The antibody Fv studied here covers a largely helical surface near the N-terminus of a HigA-family addiction module antidote protein from Gammaproteobacteria. The site includes an acidic stretch of helix, a patch of small side chains with basic residues on its rim, and the neighboring loops. Every structure and binding outcome below comes from computation, and nothing has been measured.

Target sequence: MTMINPPHPGGLIAEYLEDYGVSLRALARDLDVSPSALSKVATGKTAISPDMALRLEAGLGIAARLWLAMQAAYDLSRARAVLDLSRVVPSPHTHNALTH

Starting Fv: VH: QVQLVQSGAEVKKPGSSVKVSCKASGGKKNRLNISWVRQAPGQGLEWMGGIDQTLEETNYAQKFQGRVTITADESTSTAYMELSSLRSEDTAVYYCARMKRSKGSGGSPYGYTFDIWGQGTTVTVSS VL: QSALTQPASVSASPGQSITISCTGTSSDVGGFNYVSWYQQHPGKAPKLLIFDVSKAPSGVSHRFSGSKSGNTASLTISGLQAEDEADYYCSSSLDPDTYVFGTGTKVTVL

Predicted complex (target, then binder):
């Protein structure tokens, strides 16, 4: 199975701003965060925190759990590209339960 | 229908600075997302940096960090690139290009495509 | 890092197909689906041919197609024509927040 590179969830924020013609500063004000904090999340420089995920749910209507799940999927994709797992020892008690 | 029109050719002495403008016309007045790309004679394309006004971010290639400044004036739909401490190897054609954000999956949220290019500005640095 | 690697030149006769490779790393071509291809005729600005690996903007001939496998992207020009003689550059997003072009390929139509 080929690994899929999931998009960083910040891309949805950028698309929203462009699609609806909303300024970064206007959305930041509506979410009660600094423009810098919002920009860092939107650019992927900062992970979406639970606090930010709840603000995005309240403001944009997309569930906080979805924001966090997208962030986790992105982080796992990047980590898989760089981590060397060859020295990890699989558990003989549980590992066979996970077959794809 | 959107066009990018750049300022005219420049001849500069080593150690000086150059500032090239890039004006967007033929479209709605909007936030300006512009990259700067140069091409030395007989050489390939080299990305210098860009400004994303939607996200209020400016990013530079490491090679040019500290020498290049990219700005934009939204009210005039004009972007600028200033390169300081010019050397003879900075002789090149300098292009501006509109950055269009890619939609959908596939990694970076800021995948850009350079869909409209300016005509280029020749900068000659001679001693 | 370094520019994406492309062959210096490729040539073929009219009507033939050619493929131009663009090889990078997991930090650029391998890590993103944001690979583009540009055509540049002498003395002219580059023109976008392919974006997002395989998509073409309106007005670009369907003779141009793009694909990617691993760290290598490819541009295929089918039914080669005289006007296809130009320089071709790939580009990719580079982690984080930057961009890189390929070394360029001169296509000659024999």
């Amino acid at each position: 199975m080929t690994m899929i590179n999931p998009p960083h969830p910040g891309g949805l924020i950028a698309e929203y701003l462009e699609d609806y013609g909303v300024s970064l500063r206007a959305l930041a004000r509506d979410l009660d965060v600094s423009p810098s904090a919002l920009s860092k999340v939107a650019t992927g420089k900062t992970a979406i925190s639970p606090d930010m995920a709840l603000r995005l749910e309240a403001g944009l209507g997309i569930a906080a759990r979805l924001w966090l799940a997208m962030q986790a999927a992105y982080d796992l994709s990047r980590a898989r590209a760089v981590l060397d797992l060859s020295r990890v020892v699989p558990s003989p008690h549980t590992h066979n339960a996970l077959t794809h | 229908q959107v066009q990018l029109v750049q300022s005219g050719a420049e001849v500069k002495k080593p150690g000086s600075s150059v500032k090239v403008s890039c004006k967007a016309s033929g479209g709605k007045k909007n936030r300006l997302n512009i990259s700067w790309v140069r091409q030395a004679p007989g050489q390939g394309l080299e990305w210098m940096g860009g400004i994303d006004q939607t996200l209020e971010e400016t990013n530079y290639a490491q090679k040019f960090q500290g020498r290049v400044t990219i700005t934009a004036d939204e009210s005039t739909s004009t972007a600028y690139m200033e390169l300081s401490s010019l050397r003879s190897e900075d002789t090149a054609v300098y292009y501006c290009a509109r950055m269009k954000r890619s939609k959908g999956s596939g990694g970076s949220p800021y995948g850009y495509t350079f869909d409209i290019w300016g005509q280029g500005t020749t900068v000659t640095v001679s001693s | 890092q370094s520019a994406l690697t492309q062959p210096a030149s490729v040539s073929a006769s009219p009507g033939q197909s050619i493929t131009i490779s663009c090889t990078g790393t997991s930090s650029d071509v391998g890590g993103f689906n944001y690979v583009s291809w540009y055509q540049q005729h002498p003395g002219k600005a580059p023109k976008l041919l392919i974006f997002d690996v395989s998509k073409a903007p309106s007005g670009v001939s369907h003779r141009f197609s793009g694909s990617k496998s691993g760290n290598t992207a490819s541009l295929t020009i089918s039914g080669l024509q005289a006007e296809d003689e130009a320089d071709y550059y790939c580009s990719s997003s580079l982690d984080p927040d930057t961009y890189v072009f390929g070394t360029g390929t001169k296509v000659t139509v024999l």

Numbering runs sequentially along each chain rather than following an antibody scheme. Binder residues are marked VH or VL, and unmarked residues belong to the target.

In the starting model, CDR-H2 lies across A14, L17, A42 and T43 and pairs its glutamates with R25 and K45. CDR-H3 offers positive charges to E18 and D19 and reaches the loop around H8. CDR-H1 bonds to the target backbone, while VL meets R78. This design is the first lead, and each variant is built on and compared with the current lead.

## Variant 1: VH R101Y

The swap VH R101Y scores far below the starting design. In the lead, this CDR-H3 arginine rests against A14 and forms a salt bridge with E18. Tyrosine has no positive charge and puts a rigid ring in place of a flexible chain, so either lost pairing or poor fit could be responsible. The variant yields no reliable bound model, and the arginine stays.

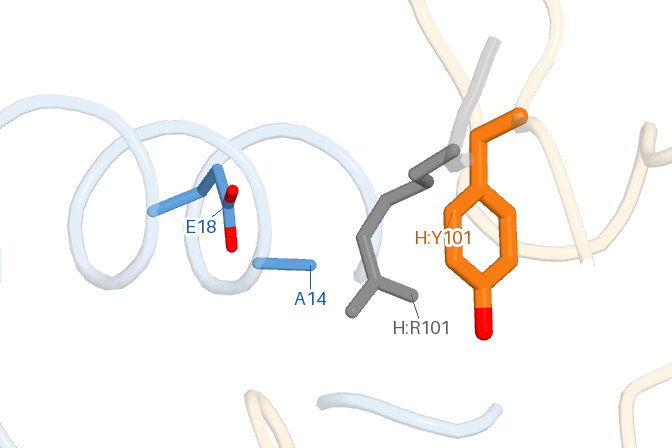
VH R101Y beside target A14 and E18, with the old side chain in gray, the new one in orange and target residues in blue. Only one of the repeated predictions is pictured each time, with dashes for its possible hydrogen bonds; the text follows the consensus of the predictions, so the two can differ.

## Variant 2: VL F32Y

VL F32Y has essentially no predicted effect. The CDR-L1 phenylalanine only grazes N5, and the tyrosine only grazes R78, with no hydrogen bond for its added hydroxyl. Elsewhere, VH K103 gains a salt bridge with E15, but this brings no overall advantage and the swap is dropped.

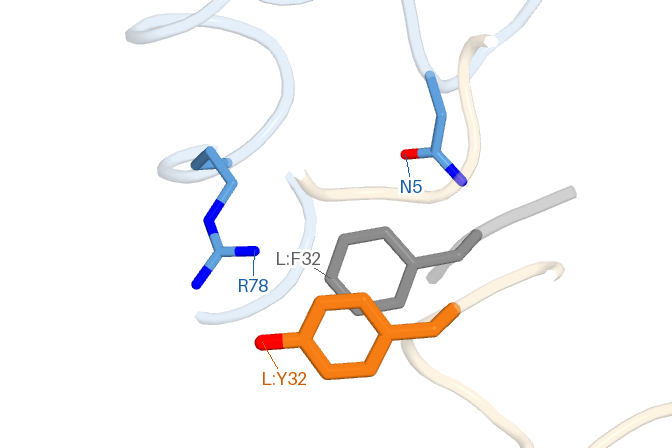
VL F32Y with target N5 and R78.

## Variant 3: VL G31R

With VL G31R, the design scores level with the current lead. The CDR-L1 glycine hydrogen-bonds to R78 through its backbone, whereas the new arginine lies against R78, bringing like charges together. Added contact and repulsion may roughly cancel, or this edge of the site may simply matter little. Glycine is retained.

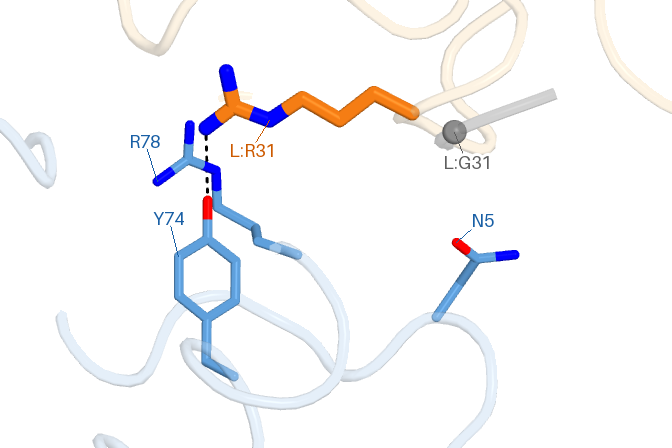
VL G31R with target N5, Y74 and R78.

## Variant 4: VH S105W

The calculation neither favors nor disfavors VH S105W. Serine in this part of CDR-H3 sits against P7, while the much larger tryptophan settles on L12. An indole ring is a reasonable partner for leucine, but trading one contact for another seems to add nothing here. The lead is unchanged.

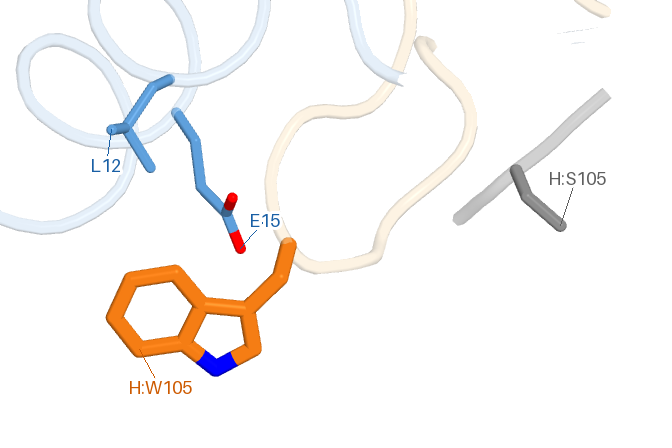
VH S105W with target L12 and E15, the old binder superimposed on the new pose.

## Variant 5: VH N33H + VL G31W

VH N33H + VL G31W is expected to leave affinity about where it was. In CDR-H1, an asparagine that scarcely reaches E18 becomes a histidine that hydrogen-bonds to it. In CDR-L1, tryptophan leans on S77 and A81 in place of the glycine's backbone bond to R78. Meanwhile, VH R101 loses its contact with A14. The gains and losses may offset each other, and neither swap is kept.

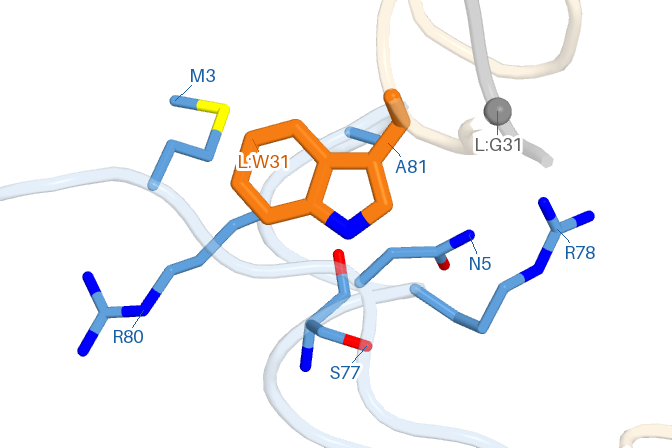
VL G31W with target M3, N5, S77, R78, R80 and A81.

## Variant 6: VH Y110N

VH Y110N is predicted to boost binding. The CDR-H3 tyrosine lies on T43 and hydrogen-bonds to the backbone of T43 and G44. The shorter asparagine bonds to the backbone of A42 instead, and VL N33 picks up a hydrogen bond to N5.

A compact amide can satisfy exposed backbone groups at the end of a helix without needing room for a ring, which may let the surrounding loops settle better. This variant becomes the current lead.

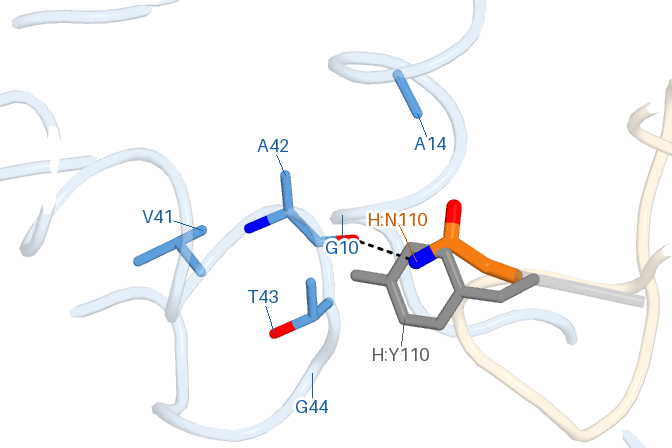
VH Y110N with target G10, A14, V41, A42, T43 and G44.

## Variant 7: VH R31K

Making VH R31K leaves the predicted binding much the same. The CDR-H1 arginine hydrogen-bonds to the backbone of L17 and V22, a job suited to its broad guanidinium group. Lysine keeps the charge but makes no persistent contact. Across the interface, VL S26 comes to rest on A81 and VL D95 loses its salt bridge with R78. The arginine's bonds thus appear dispensable, though nothing is gained by removing them, and the lead keeps it.

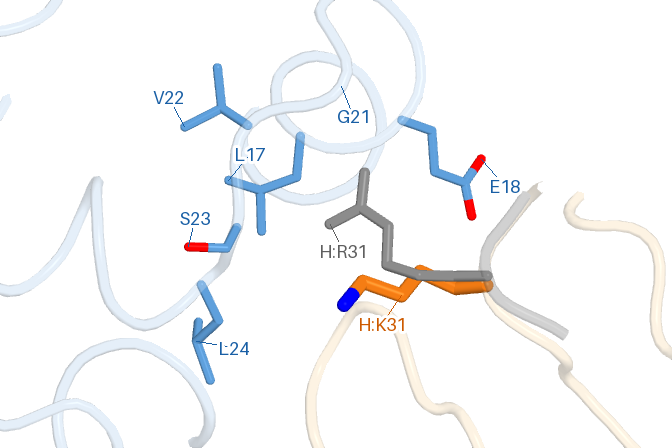
VH R31K with target L17, E18, G21, V22, S23 and L24.

## Variant 8: VH L55G + VH G107F

The predicted effect of VH L55G + VH G107F is strongly negative. The CDR-H2 leucine covers A14, A42 and T43, and its backbone bonds to S39. In the current lead, the CDR-H3 glycine makes backbone-to-backbone hydrogen bonds with N5 and P6.

Removing the leucine side chain would uncover the small-residue patch, while phenylalanine could crowd a close backbone approach. With no dependable pose and both swaps made together, the cause cannot be assigned. Both are discarded.

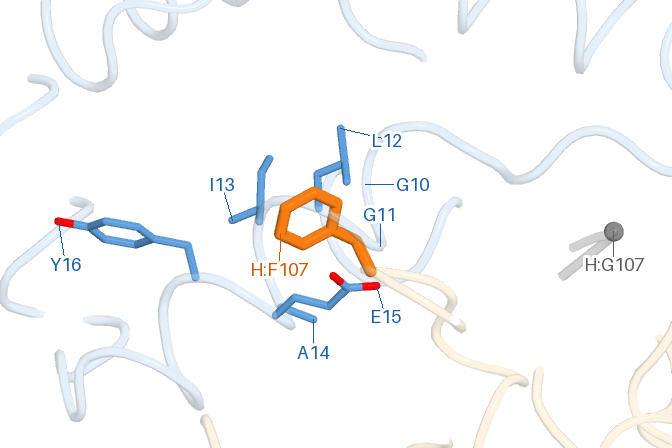
VH G107F with target residues G10 through Y16, the variant superimposed on the earlier design's pose.

## Variant 9: VH K103L + VL G30I

VH K103L + VL G30I is heavily disfavored by the calculation. The CDR-H3 lysine forms a salt bridge with D19, and the CDR-L1 glycine bonds to N5 through its backbone. Leucine cannot pair with a carboxylate, and a branched isoleucine may restrict a loop shape that glycine allows. Either could explain the loss, but the modelled complex is too uncertain to inspect. Neither swap goes forward.

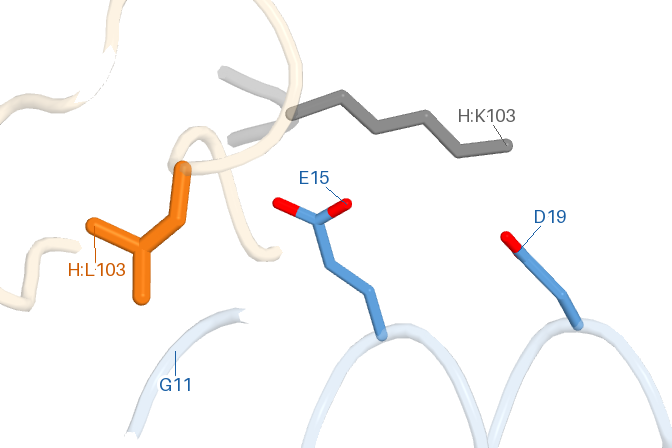
VH K103L with target G11, E15 and D19, the variant overlaid on the earlier design's pose.

## Variant 10: VH L55V + VH G104F

Together, VH L55V + VH G104F are expected to reduce affinity. Valine preserves the contacts with A14 and T43 and the backbone bond to S39, but no longer reaches A42. The CDR-H3 glycine merely brushes E15, whereas phenylalanine spreads over P7, P9, G11, L12 and M70 and bonds to E15 through its backbone.

VH P109 also gains contact with G11 and VL D97 pairs with K45, while VH G107 loses its backbone bond to N5. The added contacts do not explain the decline. The ring may displace CDR-H3 from a better arrangement, although the pair does not isolate it. The current lead stands.

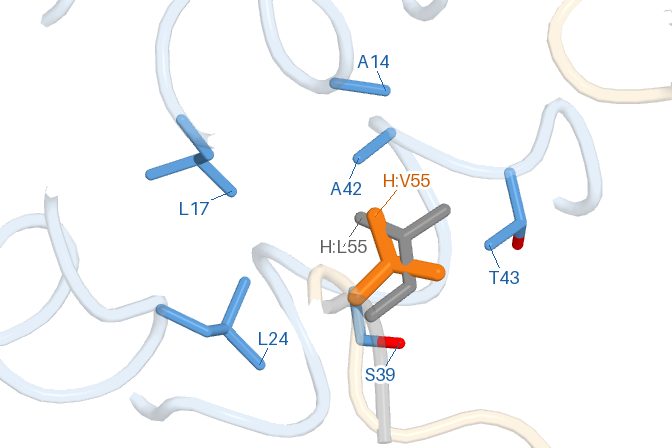
VH L55V with target A14, L17, L24, S39, A42 and T43.

## Variant 11: VH R101S + VH G104S

VH R101S + VH G104S is predicted to diminish binding sharply. Serine is too short to reproduce the arginine's contact with A14 and E18 and cannot form its salt bridge. The other serine replaces a glycine that has little contact with E15 but may lend the loop flexibility. No credible pose emerges. Losing the arginine is a plausible cause, given variant 1, though the second swap may contribute. Both are set aside.

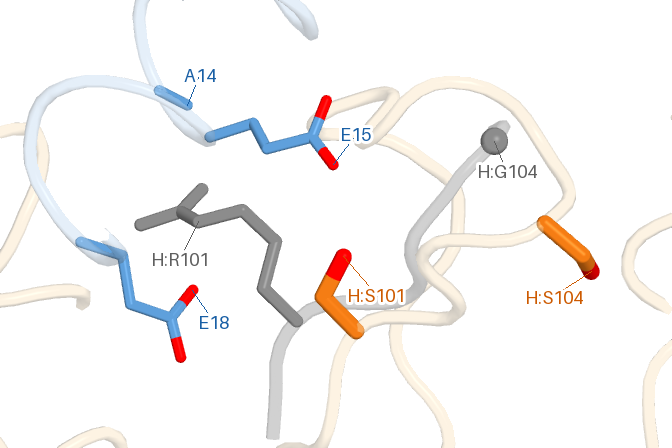
VH R101S + VH G104S with target A14, E15 and E18.

## Variant 12: VH E57D

VH E57D scores above the current lead. The CDR-H2 glutamate hydrogen-bonds to S39, rests on T43 and forms a salt bridge with K45. Aspartate, shorter by one methylene, gives up S39 but keeps the others. On the other chain, VL F32 now lies against R78 and VL D97 pairs with K45, while VL N33 loses its bond to N5.

A shorter acid may hold the same charge pair with less flexibility to surrender, or allow a better seating of VL. The swap joins VH Y110N in the lead.

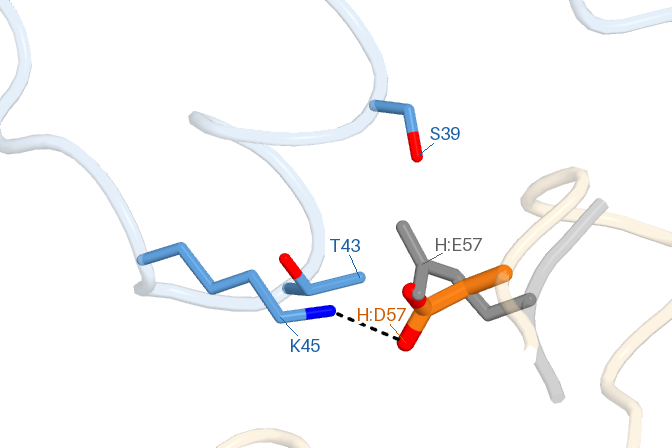
VH E57D with target S39, T43 and K45.

## Variant 13: VH R101D

The calculation strongly disfavors VH R101D. Where arginine lies on A14 and pairs with E18, aspartate would present a negative charge to an acidic helix. The variant gives no trustworthy bound structure. Repulsion may play a part, but uncharged replacements also accompany large drops, so the shared explanation is more likely the loss of a long, positive side chain. Arginine remains.

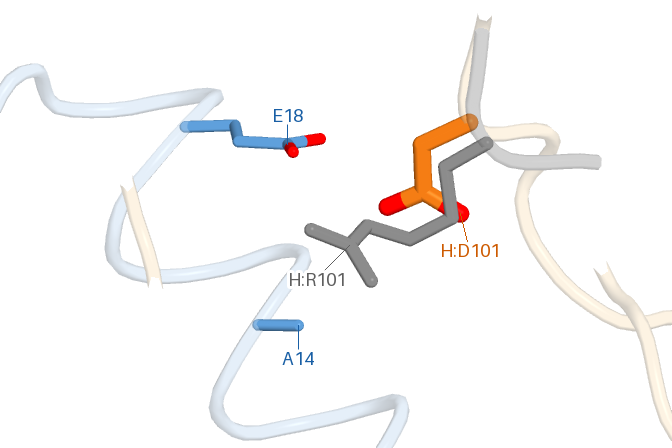
VH R101D with target A14 and E18, the variant placed on the earlier design's pose.

## Variant 14: VH S105V

For VH S105V, the predicted effect is neutral. The serine now makes only a glancing contact with N5, and valine finds no lasting partner. Elsewhere, VH N110 gains a bond to the T43 backbone and VH T54 loses contact with E18. As with tryptophan, a more hydrophobic side chain offers no benefit at this apparently peripheral position, so serine stays.

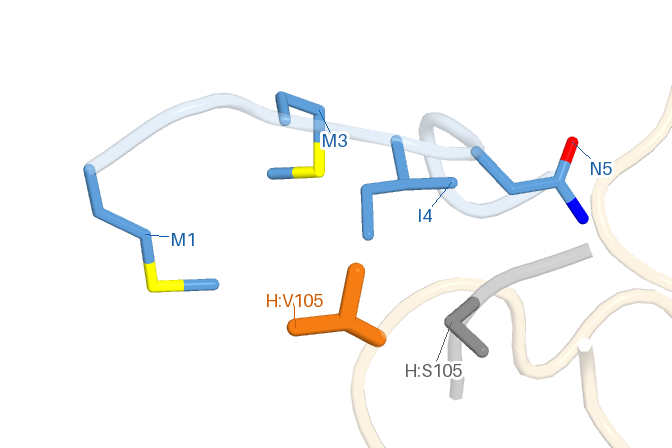
VH S105V with target M1, M3, I4 and N5.

## Variant 15: VH L55V + VH K103R

VH L55V + VH K103R is expected to enhance affinity. This time valine keeps all the leucine's partners: A14, A42, T43 and, through the backbone, S39. The lysine, which by now only skims E15, becomes an arginine that lies along E15 and forms salt bridges with E18 and D19. VH P109 adds contact with G44, and VH N59 loses a hydrogen bond to K45.

Arginine's reach and spread-out charge suit a cluster of carboxylates, making it a plausible source of the gain. Neither swap is tested alone, however, and valine also appears in the lower-scoring variant 10. Both pass into the current lead.

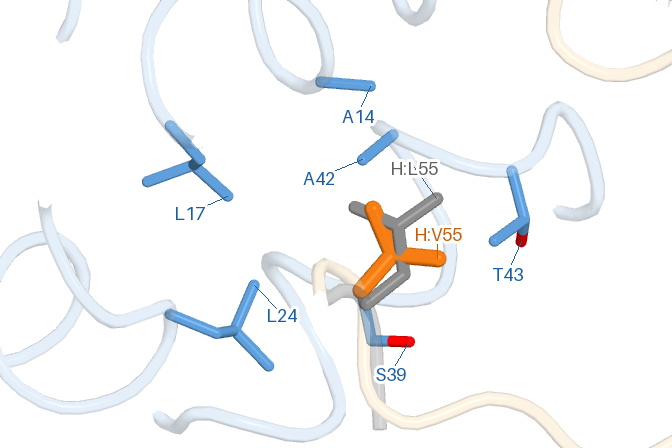
VH L55V with target A14, L17, L24, S39, A42 and T43.

## Variant 16: VH R101P + VH S105G

Combining VH R101P + VH S105G gives a design that scores far below the current lead. Proline removes the side chain that lies on A14 and pairs with E18, and it also constrains the backbone. Glycine replaces a serine that hardly meets P7. There is no convincing pose to examine. Earlier results at both positions point toward the lost arginine, without ruling out a loosened loop from the glycine. The pair is dropped.

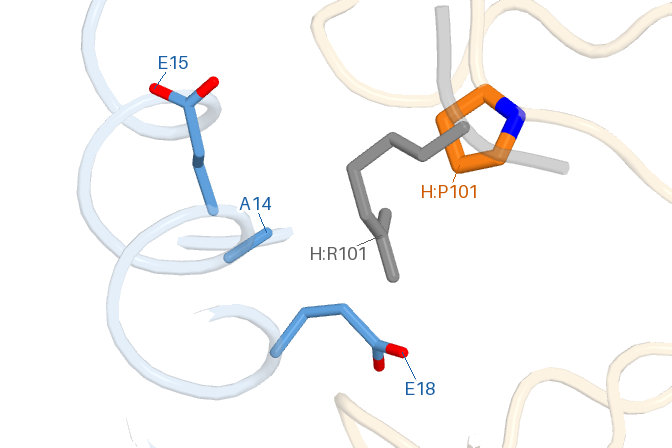
VH R101P with target A14, E15 and E18.

## Variant 17: VH P109G

VH P109G is predicted to bind about as well as the current lead. The CDR-H3 proline nestles against H8, T43 and G44, while glycine makes only faint contact with H8 and Y74. The contacts do not explain why losing the ring costs so little. With no gain on offer, proline is kept.

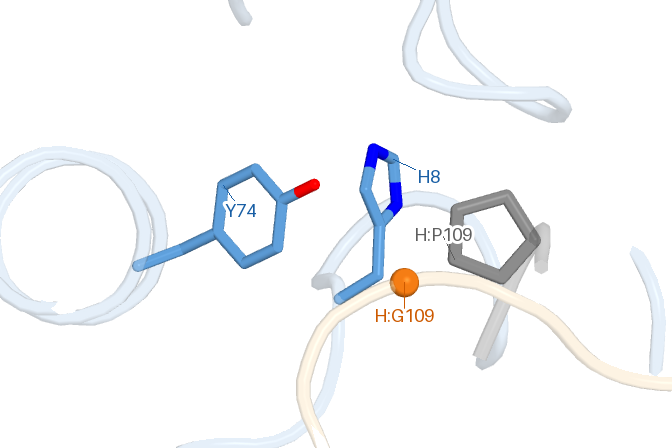
VH P109G with target H8 and Y74, the old binder superimposed on the new pose.

## The resulting design

The best design is variant 15, which carries VH L55V + VH E57D + VH K103R + VH Y110N and an unchanged VL. It scores far above the starting Fv, and its predicted interface is moderately confident.

Final Fv: VH: QVQLVQSGAEVKKPGSSVKVSCKASGGKKNRLNISWVRQAPGQGLEWMGGIDQTVEDTNYAQKFQGRVTITADESTSTAYMELSSLRSEDTAVYYCARMKRSRGSGGSPNGYTFDIWGQGTTVTVSS VL: QSALTQPASVSASPGQSITISCTGTSSDVGGFNYVSWYQQHPGKAPKLLIFDVSKAPSGVSHRFSGSKSGNTASLTISGLQAEDEADYYCSSSLDPDTYVFGTGTKVTVL

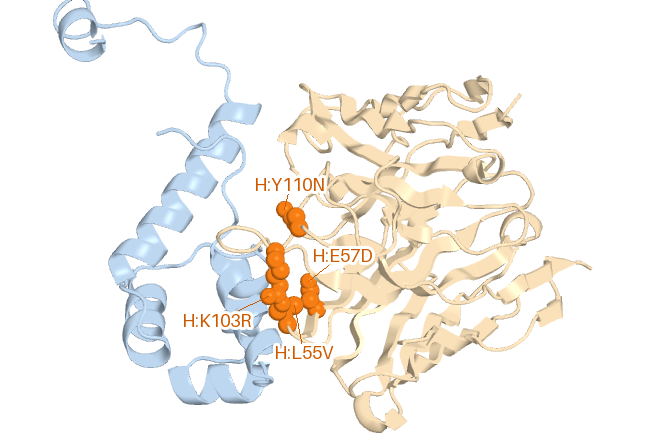
The whole final complex, with the target in pale blue, the binder in pale orange and side chains that differ from the start as orange spheres.

## What the predictions favor

Above all, the predictions favor long, positive side chains facing the acidic helix. VH R101 covers A14 and pairs with E18, and every variant that replaces it scores far lower. Beside it, VH R103 engages E15, E18 and D19.

The patch formed by A14, A42 and T43 suits an aliphatic side chain at VH 55, either leucine or valine. The basic rim is matched by acids: VH E56 pairs with R25, although it is never varied, and aspartate is preferred to glutamate at VH 57, facing K45. At VH 110, near the A42 backbone, a small polar asparagine is favored over tyrosine.

Added bulk at VL 31 or VH 105 brings no predicted benefit, and the contacts of VH R31 and VH P109 can be lost at little predicted cost. Avoid removing positive charge opposite the acidic helix. Be cautious about stripping the side chain from VH 55 or replacing the glycines at VH 104, VH 107 and VL 30, since these changes appear only in pairs that score lower.